Designing an antibody Fv against BH2626

The starting design was an antibody Fv set against a helical surface of UPF0358 protein BH2626 from Halalkalibacterium halodurans.

Target: MSAETVTGHNEKAYALLKSDAEKIRKLIEVQLENLTMPQCPLYEEVLDTQMFGLSREIDFAIRLELIDEEQGKQLLSELERKLADLHEATVRK

Starting design: VH: QVQLVQSGAEVKKPGASVKVSCKASGYTLTGGPLHWVRQAPGQGLEWMGWIVAGSGNTNYAQKVQGRVTMTADTSTSTAYMDLRSLRSDDTAVYYCARYRFMSRRFVWGQGTTVTVSS VL: DIVMTQTPLSLSVTPGQPASISCKSSQSLDESYSNTYLYWYLQKPGQPPQLLIYEVSNRASGVPDRFSGSGSGTDFTLKISRVEAEDVGIYYCMQFDENPLTFGQGTKVEIK

Folding the sequences together gives this model.
Amino acid sequence: MSAETVTGHNEKAYALLKSDAEKIRKLIEVQLENLTMPQCPLYEEVLDTQMFGLSREIDFAIRLELIDEEQGKQLLSELERKLADLHEATVRK
Amino acid sequence: QVQLVQSGAEVKKPGASVKVSCKASGYTLTGGPLHWVRQAPGQGLEWMGWIVAGSGNTNYAQKVQGRVTMTADTSTSTAYMDLRSLRSDDTAVYYCARYRFMSRRFVWGQGTTVTVSS
Amino acid sequence: DIVMTQTPLSLSVTPGQPASISCKSSQSLDESYSNTYLYWYLQKPGQPPQLLIYEVSNRASGVPDRFSGSGSGTDFTLKISRVEAEDVGIYYCMQFDENPLTFGQGTKVEIK
Repeated sequence: MSAETVTGHNEKAYALLKSDAEKIRKLIEVQLENLTMPQCPLYEEVLDTQMFGLSREIDFAIRLELIDEEQGKQLLSELERKLADLHEATVRK
Repeated sequence: QVQLVQSGAEVKKPGASVKVSCKASGYTLTGGPLHWVRQAPGQGLEWMGWIVAGSGNTNYAQKVQGRVTMTADTSTSTAYMDLRSLRSDDTAVYYCARYRFMSRRFVWGQGTTVTVSS
Repeated sequence: DIVMTQTPLSLSVTPGQPASISCKSSQSLDESYSNTYLYWYLQKPGQPPQLLIYEVSNRASGVPDRFSGSGSGTDFTLKISRVEAEDVGIYYCMQFDENPLTFGQGTKVEIK
């Protein structure tokens, strides 16, 4: 297996994971932009589902050695901070 | 707020099976994992496994692997834990629990007492 | 699996005195760019566990300020500045940094 082939799969895996993380980030930002709307338990359920799904994808990529553990933690930590911001905003209103 | 409501207490003989239910009130269970945790009398908390209701995917603790089946019925928002070939040391309170990412904490069911005695 | 070790396993406290409970994990919990998933629960007899502290140091809603959590890496502490009769029960630390969820053995806190 060539070094170029392994490097290409690692880069592709990270890009796909980052794209998935970006989709979740956009969902969070939409909710932040609409704080005056009634809170819907289903919306939180969608976010929980998406966060869990991403964590499973990251775990799989780490186990295949396509990304390392630190890369996986970095992808999740920004989203977790965004979720904390959303929670704080909804609690204050 | 999500509430998890569990089925009532059960008394069983060794070798029997028990099926505990856990219903989420006010919405449909989806892709987040629902965990099962038990506590034997005078003992600490022991994780048994989880199920993702939408996909049916499960992950079981090694100690109960082969004796437990976790299922979910999304149409009723209810998850089930079926433990077979019961032994006296399966006597415990069984809890379901679900993590909520926004509040950064678990929501727990009230517990179901299962007593296994001859 | 991450093993969580609590000390002491039992604690007898005179009312109004402080209490301290240690929780050590078998590997470092995540500290860099994400929250540290270390939780403290109080379980009173016949009740499910009740959350006291989430993510190391944050008090849950309704938890008195005499409860505080601290720590990092593998070493975490729950402190009660003045133990009251309502604080009796078994205290558990729990980690959710990785599956499976794992719990400390519990620390039973009693009033003398």

Every structure and binding outcome described here was computed, not measured. Residues are numbered sequentially along each chain, without an antibody numbering scheme.

In CDR-H3, heavy-chain R98 and R100 formed salt bridges with an acidic patch made of target E44, E45 and D48. Beside them, heavy-chain F101 lay against target D48, M51 and L83, and heavy-chain M102 against target E44, L86 and H87. Heavy-chain P33 and V52 met target F52, while light-chain Y37 in CDR-L1 hydrogen-bonded to target E80. This design was the first reference, and each variant was built from and compared with the reference of its time.

1. Heavy-chain G32T and M102L, together with light-chain S34G, were predicted to boost binding greatly. In CDR-H1, threonine rested on target D48 and F52, where glycine had only grazed F52. Leucine kept methionine's partners, the light-chain position stayed marginal, and heavy-chain R98 gained a salt bridge to target D48. Filling space beside F52 may have helped, although no edit was isolated. All three entered the reference.

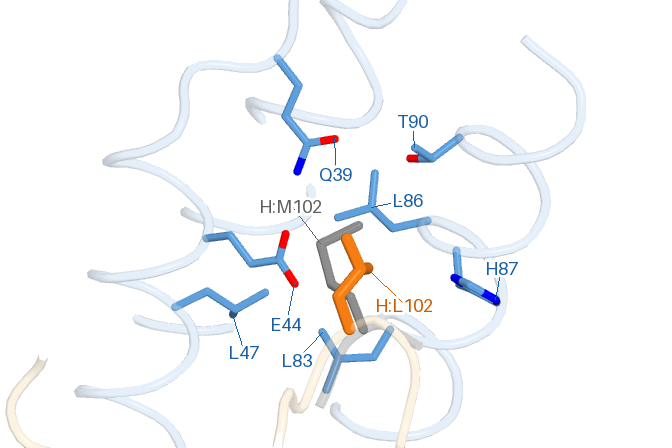
Heavy-chain M102L near target E44, L86 and H87, with the old side chain gray, the new one orange and target residues blue. In every panel, a dashed line is a polar contact in that particular model; a bond that most other predictions lack is treated as absent in the text.

2. Heavy-chain R100H was predicted to weaken binding severely. Arginine had paired with target E44, E45 and D48, whereas the histidine variant could not be placed reliably. Shorter and mostly uncharged, histidine probably could not satisfy that cluster of carboxylates.

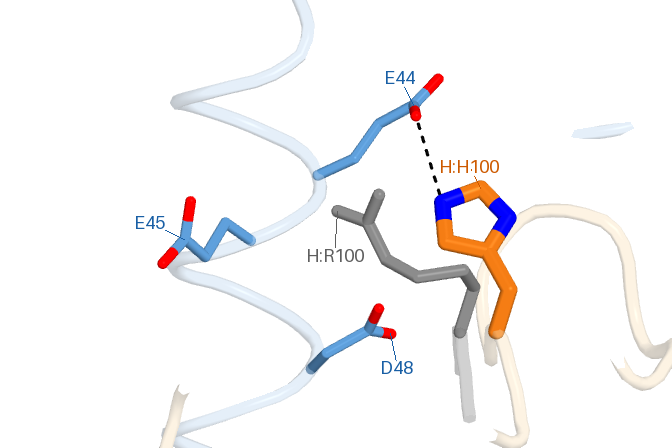
Heavy-chain R100H with target E44, E45 and D48.

3. Combining heavy-chain T28Y, R100N and F101V was predicted to diminish binding sharply. No dependable pose emerged. The edits removed both the arginine serving the acidic patch and the ring lying on target M51 and F52. Given variant 2, losing the arginine may have been enough.

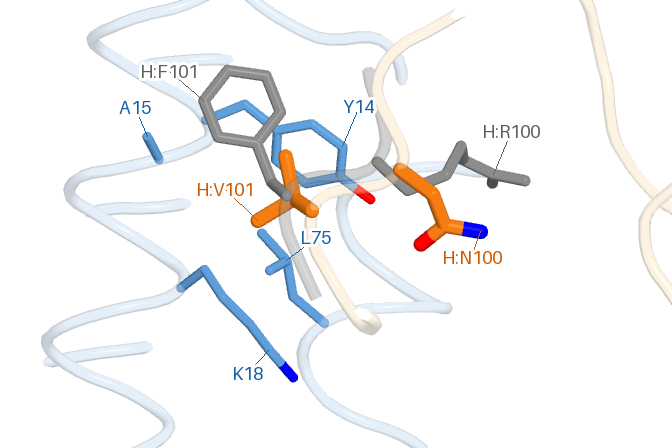
Heavy-chain F101V and R100N near target Y14, A15, K18 and L75, with the old binder laid onto the new pose.

4. Heavy-chain V52I, in CDR-H2, was predicted to strengthen binding slightly and was carried forward. Both side chains touched target F52, and isoleucine's extra carbon perhaps fitted the ring more snugly. The gain came despite heavy-chain R98 losing its bridge to target D48.

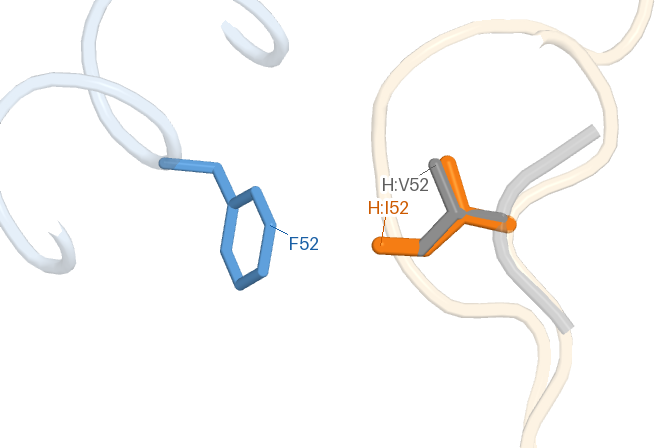
Heavy-chain V52I with target F52.

5. Heavy-chain T28I and F101Y with light-chain E98K gave a slight predicted boost to binding and joined the reference. Tyrosine preserved the backbone hydrogen bond to target D48 and the packing against D48, M51 and F52. Isoleucine only brushed target L42 and E45, and the CDR-L3 position had no lasting contact before or after. The contacts did not explain the gain.

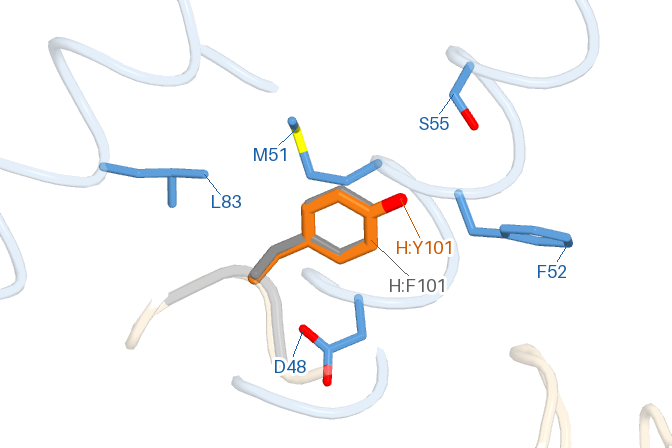
Heavy-chain F101Y with target D48, M51 and F52.

6. With heavy-chain T30S and S103T and light-chain E31L, predicted binding was about unchanged, so the reference stayed. Heavy-chain S30 made no stable contact, while T103 settled against target H87. Leucine replaced a glutamate near target E69 and leaned on E69 and K73. Light-chain N35 lost a hydrogen bond to target E80, possibly offsetting the added packing.

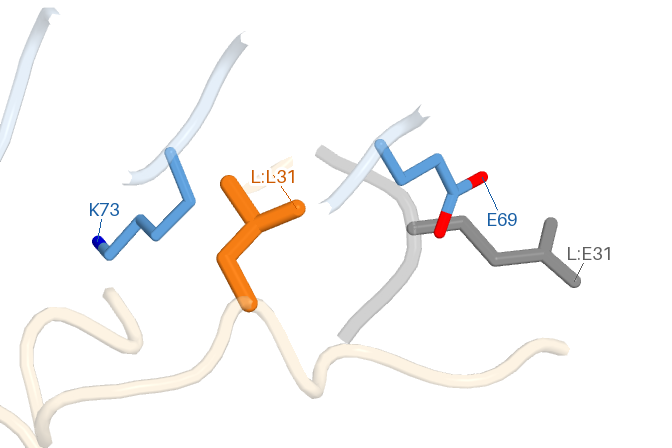
Light-chain E31L near target E69 and K73, with the old binder laid onto the new pose.

7. Heavy-chain T30S alone left predicted binding much the same and was not kept. Serine hydrogen-bonded to target E45 and T49, where the reference threonine had no persistent partner, but light-chain Y37 lost its bond to target E80. New hydrogen bonds often gain little because they replace bonds to water.

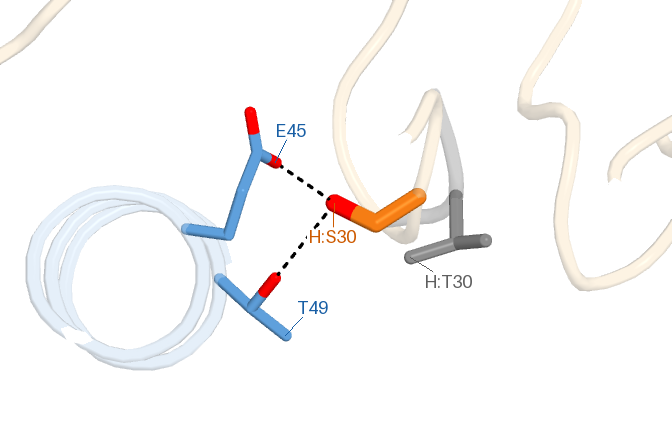
Heavy-chain T30S with target E45 and T49.

8. Light-chain Y37K was predicted to weaken binding slightly. A salt bridge replaced tyrosine's hydrogen bond to target E80, but light-chain N35 lost a bond to that residue, and light-chain E31 brought its negative charge near it. The ion pair apparently did not repay these disturbances.

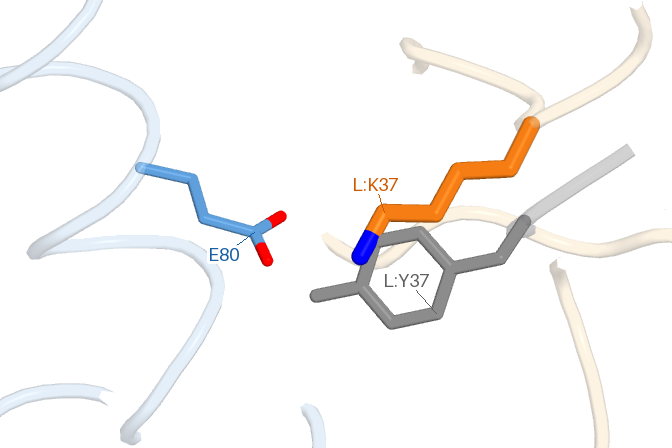
Light-chain Y37K with target E80.

9. Light-chain E31R made no appreciable difference to predicted binding and was dropped. It removed a like charge near target E69, yet arginine found no regular partner. Light-chain S32 gained a hydrogen bond to target E69 as light-chain Y37 lost one to target E80, perhaps an even trade.

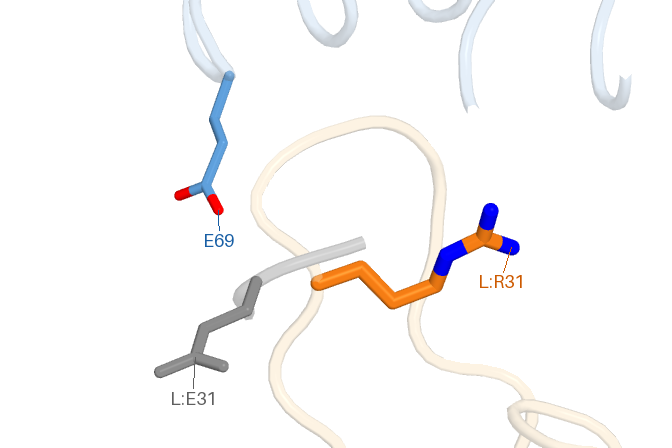
Light-chain E31R with target E69.

10. Heavy-chain R98K was predicted to diminish binding. Lysine retained the salt bridge to target E45, but neighboring heavy-chain R100 lost its own bridge there and its packing against target E44. Charge alone seemed insufficient, and arginine's broad guanidinium group may have helped organize the network.

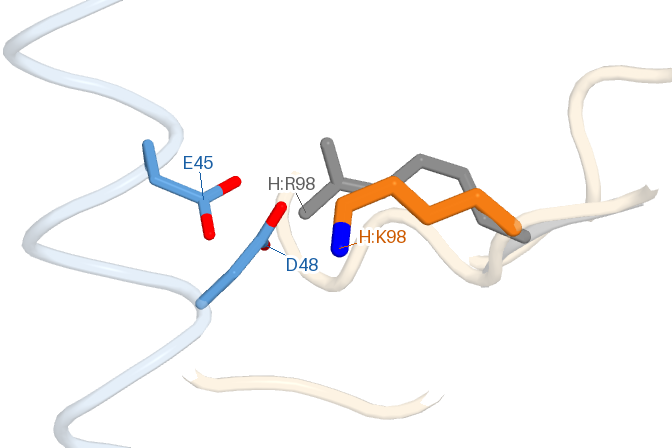
Heavy-chain R98K with target E45 and D48.

11. Light-chain E31L, now alone, was predicted to strengthen binding slightly and entered the reference. Leucine only skimmed target E69, but removed the negative charge beside it. Relieved repulsion was at most a partial explanation, since neither arginine here nor the same leucine within variant 6 had brought a gain.

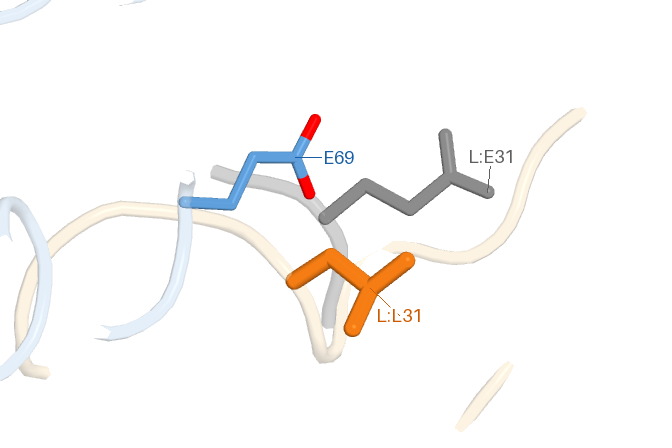
Light-chain E31L with target E69.

12. Heavy-chain S103T plus light-chain Y33N and Y37K were predicted to weaken binding greatly. Light-chain Y33 had covered target I58, D59, I62 and L76 and hydrogen-bonded to D59, and asparagine held none of these. Threonine met target H87 and lysine paired with target E80, but the pose shifted and heavy-chain I52 left target F52. Losing the light-chain Y33 ring plausibly contributed, though its share was not isolated.

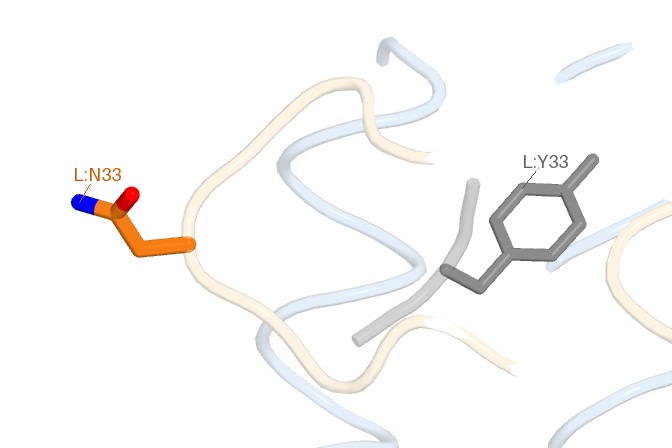
Light-chain Y33N, with the old binder laid onto the new pose.

13. For heavy-chain I28H with light-chain D30E and Y33I, predicted binding held roughly level, and the reference stood. Isoleucine kept only target L76 among tyrosine's partners. Histidine, however, nestled against target P41, L42 and E45, and glutamate made a backbone hydrogen bond with target K73. These additions may have compensated for the smaller side chain.

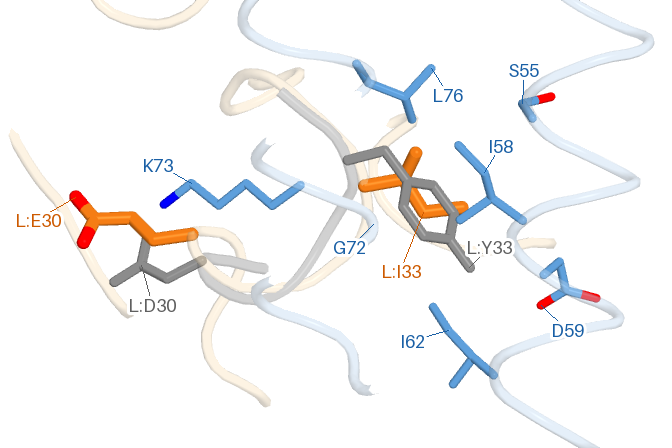
Light-chain Y33I and D30E with target I58, D59, I62, K73 and L76.

14. Heavy-chain L102R with light-chain N35P and N99F was predicted to diminish binding. Arginine kept leucine's packing and added bonds to target Q39 and E44, while phenylalanine reached target F52. However, proline, which cannot donate hydrogen bonds, gave up asparagine's bonds to target E80. Heavy-chain I52 also left target F52, and heavy-chain R98 lost a bridge to target D48. The losses seemingly outweighed the additions.

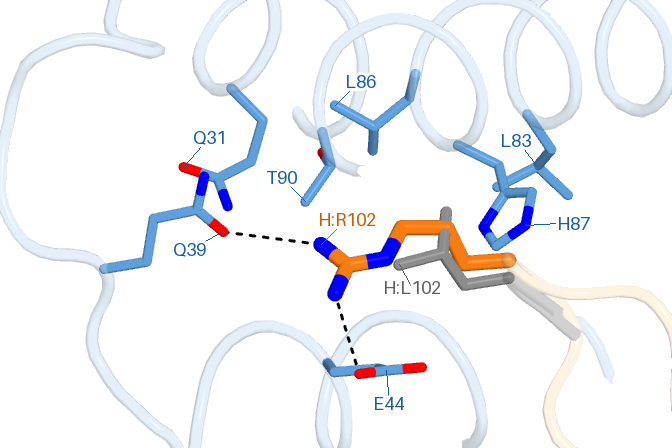
Heavy-chain L102R with target Q39, E44, L86 and H87.

15. Heavy-chain I52L and L102E with light-chain G34N were predicted to weaken binding drastically. With no trustworthy pose, the cause remained uncertain. Glutamate may have been repelled by target E44, asparagine may have crowded the target helix bearing L76 and S77, and leucine may have fitted target F52 less well.

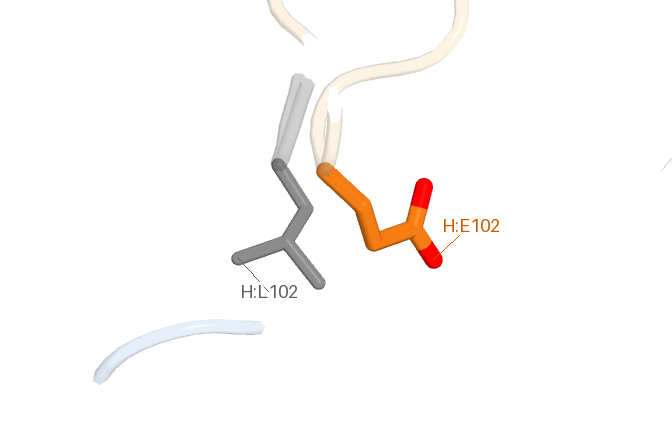
Heavy-chain L102E, with the old binder laid onto the new pose.

16. Heavy-chain G31F and Y101Q with light-chain D30Y were predicted to diminish binding greatly. Glutamine kept the backbone bond to target D48 but lost tyrosine's contact with target F52, and neither new aromatic residue gained a firm hold. Heavy-chain R100 and L102 also lost packing against target E44 and H87, respectively. Removing the CDR-H3 ring may have loosened the loop, though the other edits could have contributed.

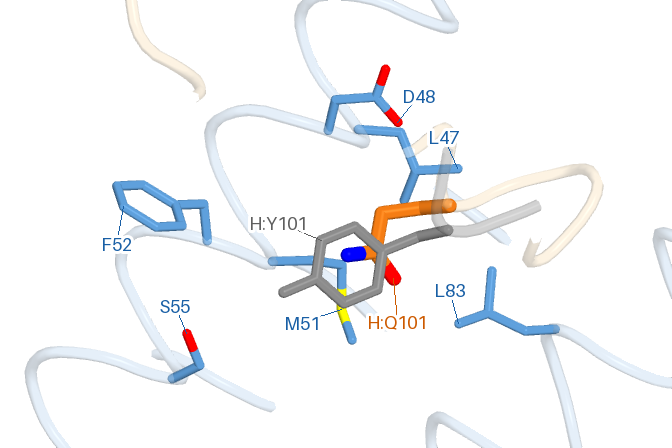
Heavy-chain Y101Q with target L47, D48, M51 and F52.

The best design overall was variant 11, predicted to bind far more strongly than the start, with a confidently modelled interface. It carried heavy-chain T28I, G32T, V52I, F101Y and M102L, and light-chain E31L, S34G and E98K.

Final design: VH: QVQLVQSGAEVKKPGASVKVSCKASGYILTGTPLHWVRQAPGQGLEWMGWIIAGSGNTNYAQKVQGRVTMTADTSTSTAYMDLRSLRSDDTAVYYCARYRYLSRRFVWGQGTTVTVSS VL: DIVMTQTPLSLSVTPGQPASISCKSSQSLDLSYGNTYLYWYLQKPGQPPQLLIYEVSNRASGVPDRFSGSGSGTDFTLKISRVEAEDVGIYYCMQFDKNPLTFGQGTKVEIK

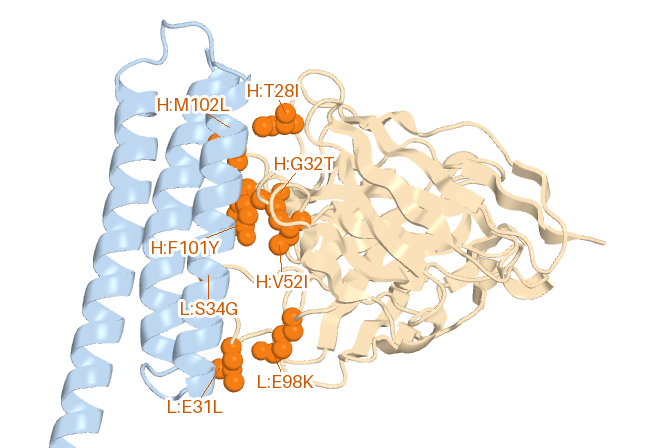
The final complex, with the target pale blue, the binder pale orange and side chains that differ from the start as orange spheres.

The predictions favored arginines at heavy-chain 98 and 100, facing target E44, E45 and D48. Next to them, the best designs had an aromatic ring at heavy-chain 101 over target M51 and F52, and leucine at heavy-chain 102 against target L86 and H87. Compact heavy-chain T32, P33 and I52 completed the packing around target F52. On the light chain, the predictions favored hydrogen-bonding N35 and Y37 for target E80, a side chain at light-chain 33 hydrophobic enough to meet target L76 and, more mildly, leucine at light-chain 31. They disfavored replacing either arginine, even with lysine at heavy-chain 98, and combinations that removed the heavy-chain 101 ring or put a charge at 102. Adding salt bridges at the expense of existing hydrogen bonds and packing was likewise predicted to weaken binding.